# Covering a groove on a CBS domain protein: which replacements help?

What does the binder cover? Its target is a CBS domain-containing protein from Chitinophagaceae, and the surface in question is largely nonpolar, with aromatic side chains, a proline-containing loop and acidic residues around them. The binder is a 78-residue minibinder. Every structure and every verdict on binding below is a computer prediction; none has been measured.

Target sequence: MESLSNILDRKYPQFNTVTPQHSLRDALYQMCCENLEYLVVLEGNDFIGLLSEQDVTHKLFAGNKPIDELAVSDIMNCSLPVAESKDTIEWAMQVLSQYNSRYLAIFDQFEFKGIVSEKDLMKQTLNNRNRLAMESLAEESFNKSY

Starting binder sequence: MSEKRKKRLEEFYKKYLKLFRKKASKEEFEKLGDSINEFLEEVFGPEISKELVKDEDIYNPIKFSRLLKKYWKKIEKQ

Structure prediction before any mutation:
Amino acid sequence: MESLSNILDRKYPQFNTVTPQHSLRDALYQMCCENLEYLVVLEGNDFIGLLSEQDVTHKLFAGNKPIDELAVSDIMNCSLPVAESKDTIEWAMQVLSQYNSRYLAIFDQFEFKGIVSEKDLMKQTLNNRNRLAMESLAEESFNKSY
Amino acid sequence: MSEKRKKRLEEFYKKYLKLFRKKASKEEFEKLGDSINEFLEEVFGPEISKELVKDEDIYNPIKFSRLLKKYWKKIEKQ
């Protein structure tokens, strides 16, 4: 059973971060310019939420304020589902489906370890399928040769 | 004493994650919150009642993780 730690080891230690007080317009501009799907919102060293394209679409029209008056904290998602780095990929996919979320926040012993996205899980699942297919072809070839 | 209290917080966190993973009922989360609050009152005294775990905190795993980290640090300073 493959765990989320493999995904985290590939993605980190580098986070693309923003503060909750940061201008929403500037944060979205950065996301667009750097082709980022999300920013990790930190307050000091503490993870407090995620700014994602999905959150912007959902919340921008719910408020009455123009974008120039909004901070990251006004739009960020503070309610992500969570898991531990030792949790399996299969379990993580189930959690994302149950909570209708594209992102999973990883905490080990109260410490934020990173974000695992639906995209990350799908990519890892495809890599596993390809590896298993190659192993089956190799095994089949060996067995036929005696 | 301090080590035993830290271990208790770790146990609460593990129970929380189990409830979250199975998408447990409101009642199950509330019972966990009550247990945590009893523990907090035992460790820090009745004045802690102003900072007790609220339903809002339990349903938000990010806030809950930060809250437990706060109490973990408080226990270390004892």
């Amino acid at each position: 059973m493959e765990s989320l730690s493999n995904i985290l080891d590939r993605k980190y230690p580098q986070f693309n971060t923003v503060t909750p007080q940061h201008s929403l317009r500037d944060a979205l501009y950065q996301m667009c310019c750097e082709n980022l799907e999300y920013l990790v919102v930190l307050e000091g060293n503490d993870f407090i939420g995620l700014l994602s394209e999905q959150d912007v679409t959902h919340k921008l029209f719910a408020g009455n304020k123009p974008i120039d008056e909004l901070a990251v904290s006004d739009i960020m998602n503070c309610s992500l589902p969570v898991a531990e780095s030792k949790d399996t990929i299969e379990w993580a996919m189930q959690v994302l489906s149950q909570y209708n979320s594209r992102y999973l926040a990883i905490f080990d012993q109260f410490e934020f370890k990173g974000i695992v996205s639906e995209k990350d899980l799908m990519k890892q699942t495809l890599n596993n399928r390809n590896r298993l297919a190659m192993e089956s072809l190799a095994e089949e070839s060996f067995n036929k040769s005696y | 004493m301090s080590e035993k209290r830290k271990k208790r917080l770790e146990e609460f966190y593990k129970k929380y994650l189990k409830l979250f993973r199975k998408k447990a009922s409101k009642e199950e989360f509330e019972k966990l919150g009550d247990s945590i609050n009893e523990f907090l009152e035992e460790v820090f005294g009745p004045e802690i009642s102003k900072e007790l775990v609220k339903d809002e905190d339990i349903y938000n795993p990010i806030k809950f993780s930060r809250l437990l980290k706060k109490y973990w640090k408080k226990i270390e300073k004892q």

How does the starting binder sit there? Two of its helices do most of the work. On helix 1, Y13 meets the target's F110, F20 reaches P81, V82 and Y99, and R21 pairs with the acidic E84 and D87 while lying against W91. On helix 4, I62 fills a pocket of F47, I48, C78 and L80, L68 and W72 lean on F110, and K69 forms salt bridges with D46 and E111. Between them, the loop residues K23 and N60 hydrogen-bond to the target's backbone. Each mutant below is compared with the parent sequence, the best design so far.

## 1. R21->H/I62->Q

Were the binder to carry R21->H on helix 1 and I62->Q on helix 4, how would it fare relative to the parent sequence? Likely worse, so the parent sequence stays. R21 had its salt bridges to the target's E84 and D87, and I62 its nonpolar pocket; the model finds no trustworthy pose for the mutant. A polar glutamine probably suits that pocket poorly, but the two replacements cannot be separated.

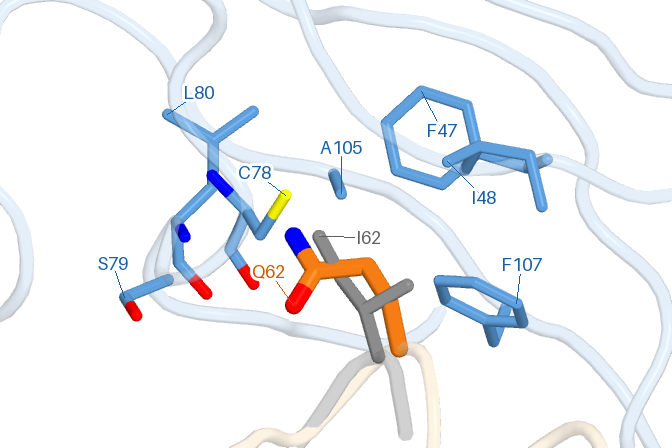
I62->Q beside the target's F47, I48, C78, L80 and F107, with the old side chain gray, the new one orange and the target blue. These views use one predicted model apiece and draw its polar contacts as dashes; only those that persist from model to model count as bonds in the text.

## 2. E10->D/F20->P/P61->Y

Does this triple mutant gain or lose affinity for the target? It is predicted to lose a great deal, and the parent sequence stays. E10 made only marginal contact with the target's Q109 and F110, while F20 covered P81, V82 and Y99, and P61 touched V82. No dependable pose remains. Proline is a poor fit inside a helix, which may be why position 20 suffers, though all three changes arrived together.

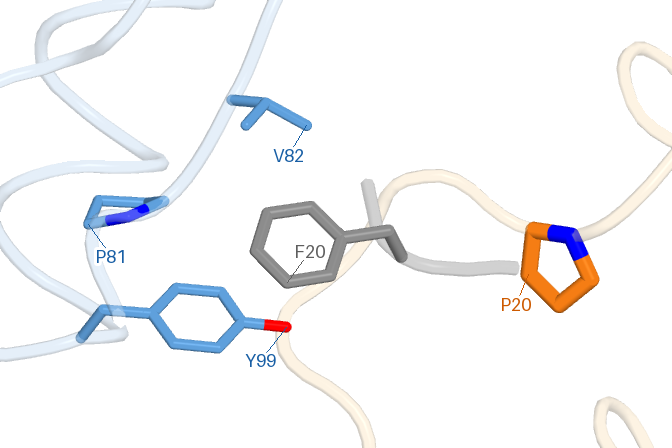
F20->P laid onto the earlier design's pose, near the target's P81, V82 and Y99.

## 3. R21->L

Any binding benefit from R21->L alone? None: it is a large predicted liability, and the parent sequence is kept. The arginine bridged the target's E84 and D87 and lay on W91; with leucine, the pose is no longer reliable. Leucine has no charge to offer the two acids, a likely reason for the loss.

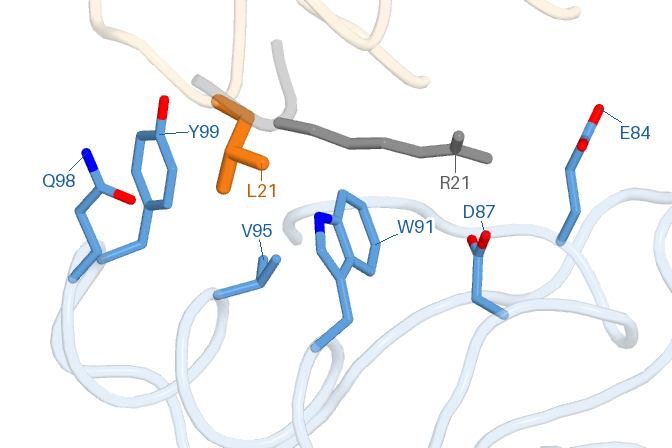
R21->L near the target's E84, D87, W91, V95, Q98 and Y99.

## 4. R21->W/N60->I

Were the binder to carry R21->W and, in the loop before helix 4, N60->I, how would it compare? Likely worse, leaving the parent sequence in place. R21 supplied salt bridges to the target's E84 and D87, and N60 a side-chain hydrogen bond to the backbone of C78. The mutant has no well-defined pose. Neither new side chain can replace the charge or that polar contact, which may explain the result, but the share of each is unknown.

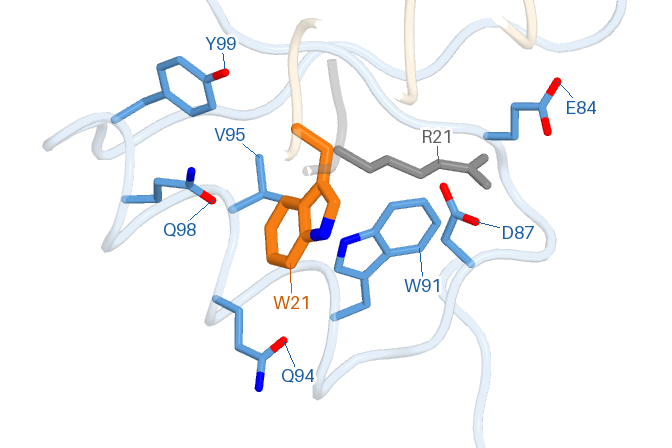
R21->W near the target's E84, D87, W91, Q94, V95, Q98 and Y99.

## 5. Y13->D/K23->L

Does pairing Y13->D on helix 1 with K23->L in the following loop gain or lose affinity? A large loss is predicted, and the parent sequence stands. Y13 rested on the target's F110; K23 hydrogen-bonded to the backbone of Q98 and lay against Y99. The model cannot place the mutant with confidence. Aspartate swaps an aromatic ring for a charge beside a phenylalanine, a plausible part of the trouble.

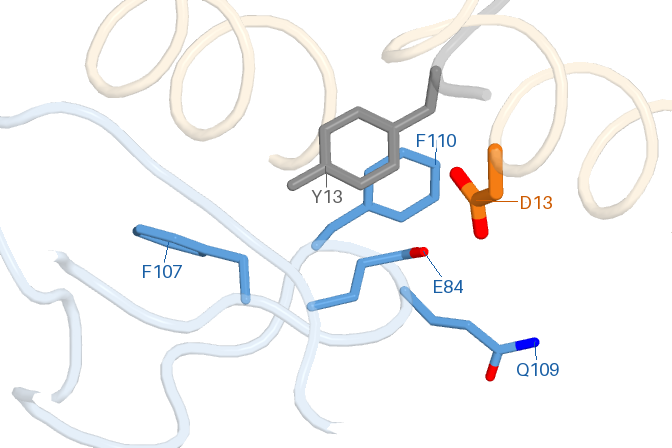
Y13->D laid onto the earlier design's pose, near the target's E84, F107, Q109 and F110.

## 6. K22->R/L68->M

Any binding benefit from K22->R on helix 1 with L68->M on helix 4? Yes, a predicted benefit, and this mutant becomes the parent sequence. K22 had no lasting contact with the target, and R22 only grazes Q98. M68 keeps L68's place against F110. The contacts hardly change, so they do not explain the gain or show which replacement brings it.

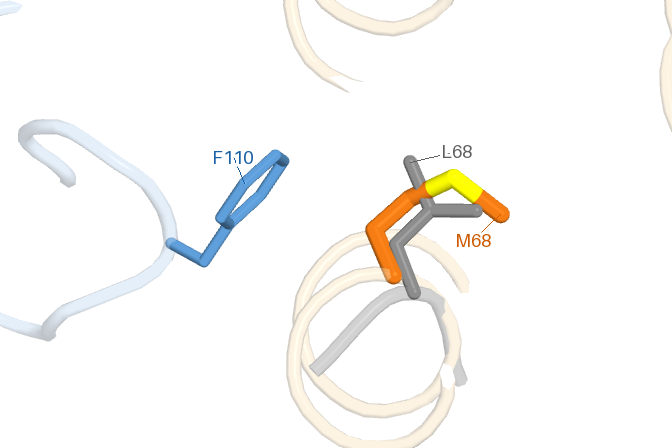
L68->M beside the target's F110.

## 7. Y13->K/F20->Y/P61->D

Were the binder to carry these three replacements, how would it fare? Likely far worse, so the parent sequence is unchanged. Y13 covered the target's F110, F20 covered P81, V82 and Y99, and P61 touched V82. None of these contacts can be confirmed in the mutant, whose pose is uncertain. All three changes bring polarity or charge to largely nonpolar surroundings, which may be the common fault.

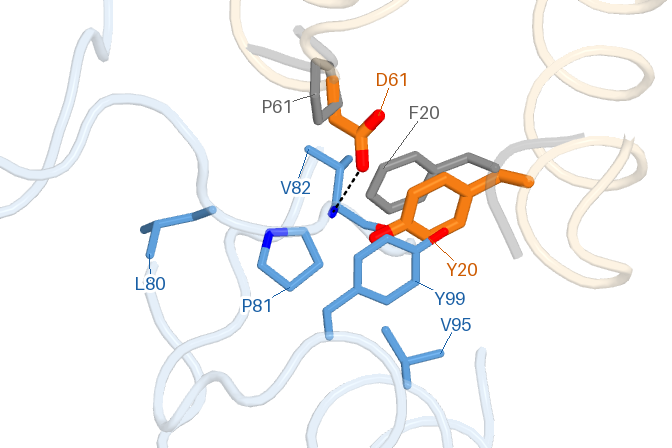
F20->Y and P61->D near the target's L80, P81, V82, V95 and Y99.

## 8. Y13->S/R21->K

Does this helix 1 double mutant gain or lose affinity? It is predicted to lose much of it, and the parent sequence is retained. Lysine keeps the positive charge facing the target's E84 and D87, yet no sound pose emerges. Serine is too small to replace Y13's ring on F110, a possible cause, although R21->K cannot be cleared of blame.

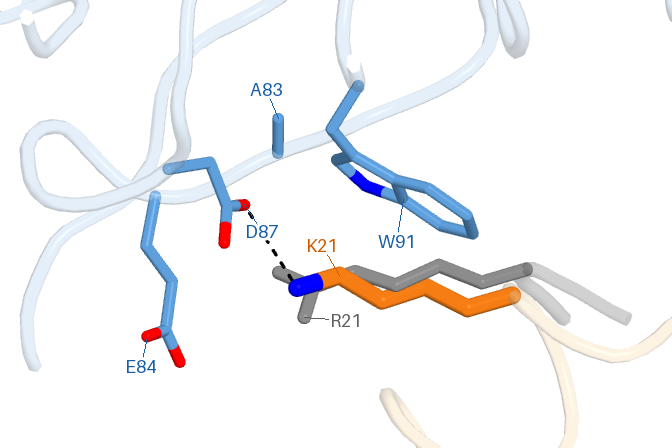
R21->K near the target's A83, E84, D87 and W91.

## 9. R21->V

Any binding benefit from R21->V on its own? None; the predicted harm is large, and the parent sequence stays. The arginine's salt bridges to the target's E84 and D87 and its contact with W91 give way to a pose the model does not trust. Like leucine in the third mutant, valine is uncharged and cannot answer those acids.

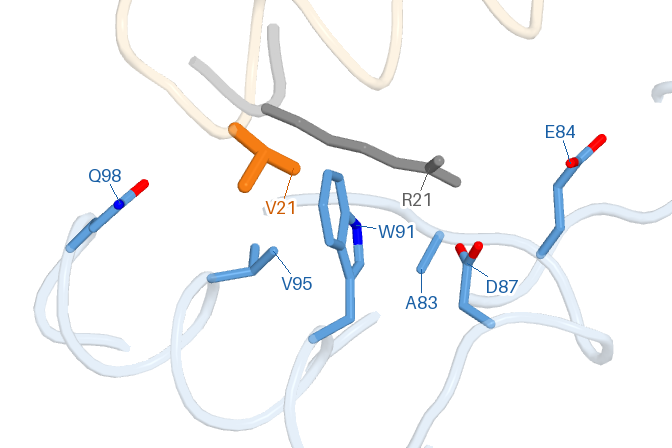
R21->V near the target's A83, E84, D87, W91, V95 and Q98.

## 10. F20->D/K69->M

Were the binder to carry F20->D on helix 1 and K69->M on helix 4, how would it fare? Likely worse; the parent sequence holds. D20 still hydrogen-bonds to and touches the target's Y99, but loses P81 and V82. M69 still lies on F110 and E111, without K69's salt bridges to D46 and E111. K23 also loses its contact with Y99. Less nonpolar cover and fewer charge pairs plausibly add up to the loss.

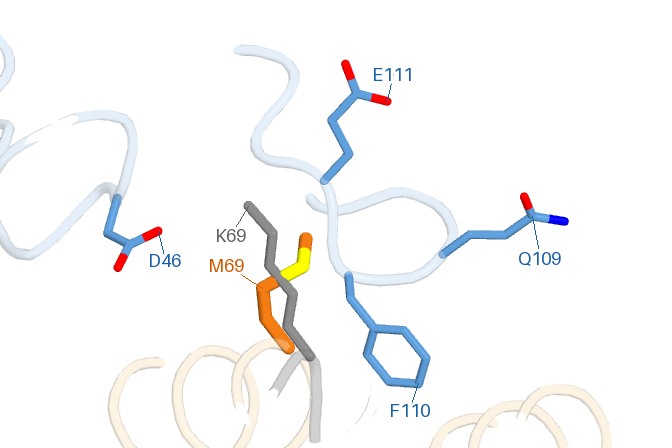
K69->M near the target's D46, Q109, F110 and E111.

## 11. F20->R/I62->V

Does this mutant gain or lose affinity compared with the parent sequence? It is predicted to lose some, and the parent sequence remains. R20 keeps the backbone hydrogen bond to the target's Y99 but no longer covers P81, V82 or the Y99 ring. V62 still meets F47, I48 and C78, but not L80. The missing nonpolar contact at position 20 looks the larger change, though the pair was not split.

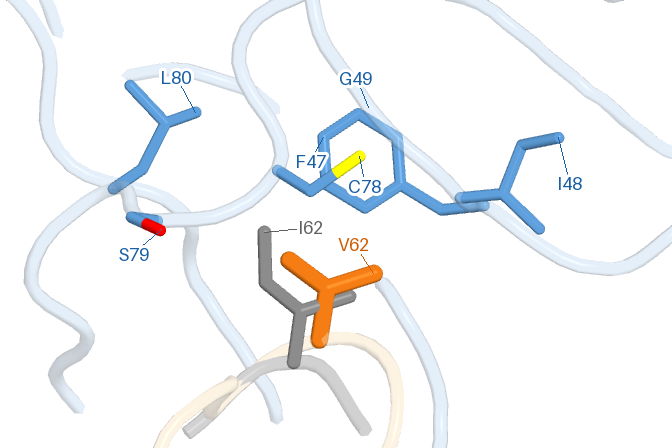
I62->V near the target's F47, I48, C78, S79 and L80.

## 12. S65->T

Any binding benefit from S65->T on helix 4? Yes, a predicted one, and T65 joins the parent sequence. S65 touched the target's F107; T65 touches both F107 and F110. Elsewhere I62 lets go of C78, and K69 no longer lies on E111. Threonine's additional methyl group probably helps against the two aromatic rings, and here the replacement stands alone.

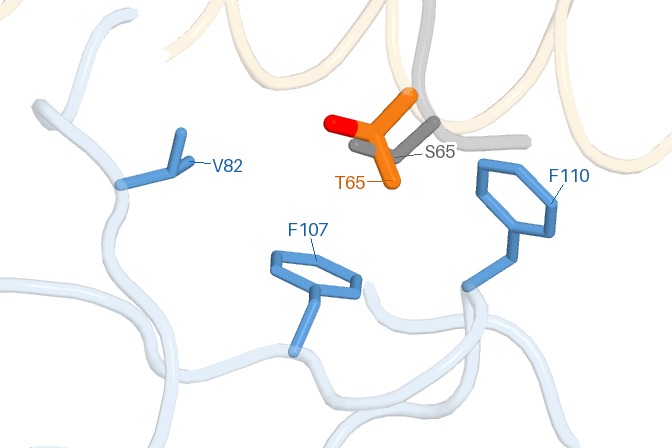
S65->T near the target's V82, F107 and F110.

## 13. Y13->H/K23->M

Were the binder to carry Y13->H and K23->M, how would it compare? Likely worse, so the parent sequence is kept. H13 still rests on the target's F110. M23 touches Q98 and Y99 but cannot make K23's side-chain hydrogen bond to the Q98 backbone. N60's bond to the C78 backbone disappears too, while I62 regains C78. Lost hydrogen bonding is a reasonable explanation.

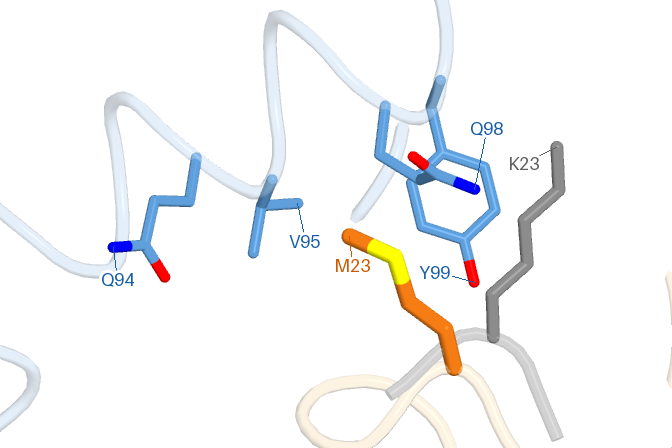
K23->M near the target's Q94, V95, Q98 and Y99.

## 14. E10->Y/P61->A/I62->V

Does this triple mutant gain or lose affinity? It is predicted to gain, and it becomes the parent sequence. E10 barely reached the target's Q109; Y10 covers Q109 and F110 and hydrogen-bonds to E84. A61 keeps P61's contact with V82, and V62 holds F47 and I48 while adding L80. R66 loses its salt bridge with E43. The new tyrosine contacts are the most visible change, but credit belongs to the set.

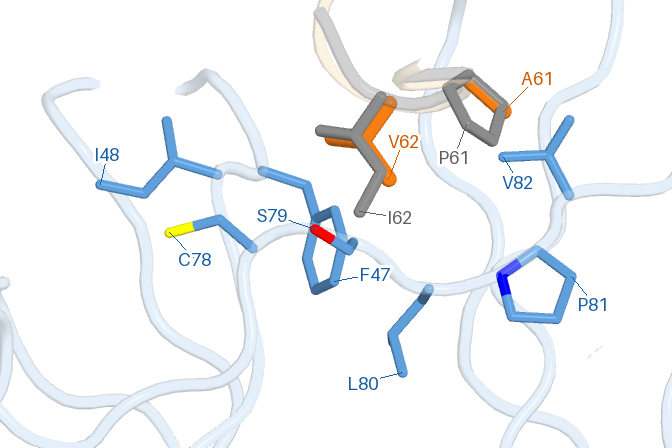
I62->V and P61->A near the target's F47, I48, C78, L80, P81 and V82.

## 15. F20->M/R21->A

Any binding benefit from these neighboring replacements on helix 1? Yes, a predicted benefit, and the mutant becomes the parent sequence. M20 keeps F20's contacts with the target's P81 and Y99, including the backbone hydrogen bond, and adds V82. In this parent sequence R21 no longer shows salt bridges, only contact with W91 and V95; A21 keeps W91. With no charge pair left to lose, alanine may cost little here, but the two effects are not separated.

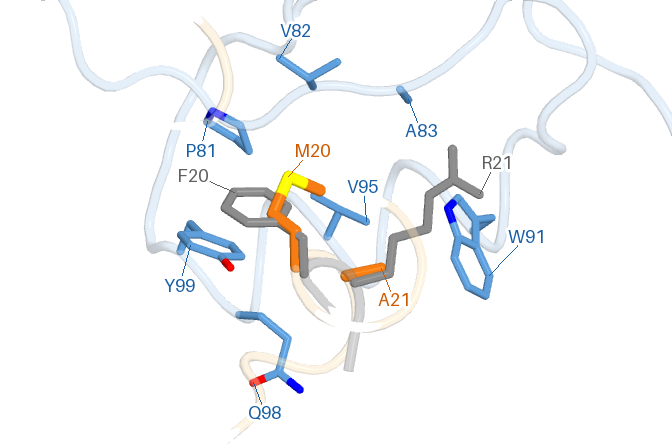
F20->M and R21->A near the target's P81, V82, W91, V95, Q98 and Y99.

## 16. A21->G/M68->R

Were the binder to carry A21->G on helix 1 and M68->R on helix 4, how would it fare? Likely far worse, and the parent sequence stays. A21 touched the target's W91 and M68 lay on F110; the mutant has no pose worth trusting. Glycine has no side chain to offer W91, and arginine puts a charge where a nonpolar chain sat, so either could contribute.

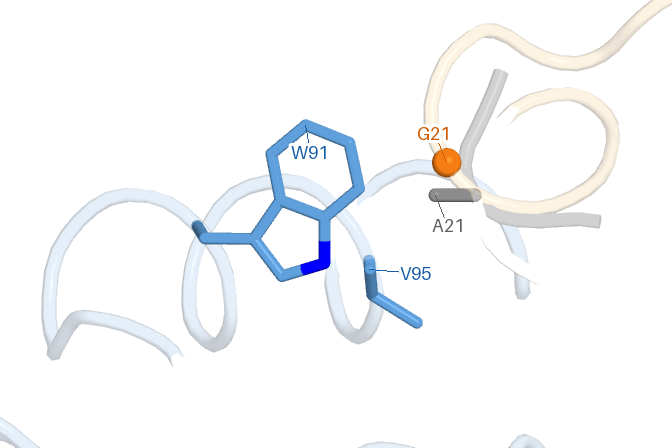
A21->G laid onto the earlier design's pose, near the target's W91 and V95.

## Which design comes out best?

The mutant from question 15 does, carrying E10->Y, F20->M, R21->A, K22->R, P61->A, I62->V, S65->T and L68->M. It is predicted to bind far better than the starting binder, with a confident modelled interface.

Final binder sequence: MSEKRKKRLYEFYKKYLKLMARKASKEEFEKLGDSINEFLEEVFGPEISKELVKDEDIYNAVKFTRLMKKYWKKIEKQ

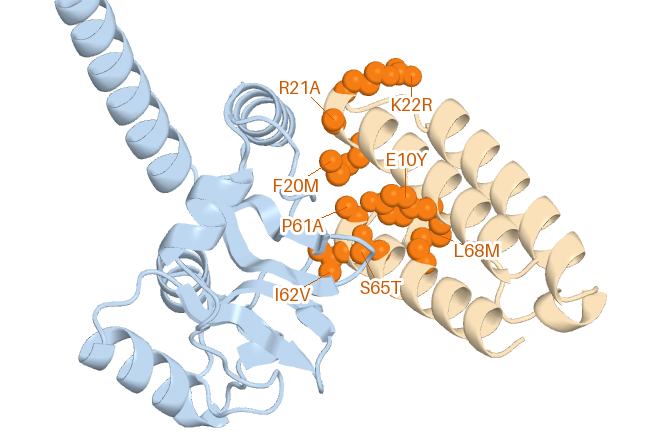
The whole final complex, with the target pale blue, the binder pale orange and the side chains that differ from the start as orange spheres.

## What does this target want from a binder?

The predictions favor nonpolar or aromatic cover over the target's F110. Y13 is best left alone: aspartate, lysine, serine and histidine all appear in losing mutants, always with company. Y10 and M68 accompany gains, while arginine at 68 appears in a heavy loss. T65, tested alone, is the clearest small improvement.

At position 20, phenylalanine or methionine suits P81, V82 and Y99; proline, tyrosine, aspartate and arginine all sit in losing combinations. Position 62 wants a nonpolar side chain for the F47, I48 and L80 pocket. Valine appears in both a loss and a gain, so its own effect is open, and glutamine appears only in a loss. At 61, proline or alanine fits beside V82, while tyrosine and aspartate look risky.

Polar anchors deserve care. K23 and N60 reach the target's backbone, and K69 pairs with D46 and E111; each was replaced only in losing pairs. Position 21 depends on context: leucine and valine alone cost the early design dearly, yet alanine is accepted later, alongside M20. What to avoid, then, is charge on the nonpolar patch and the loss of these polar anchors.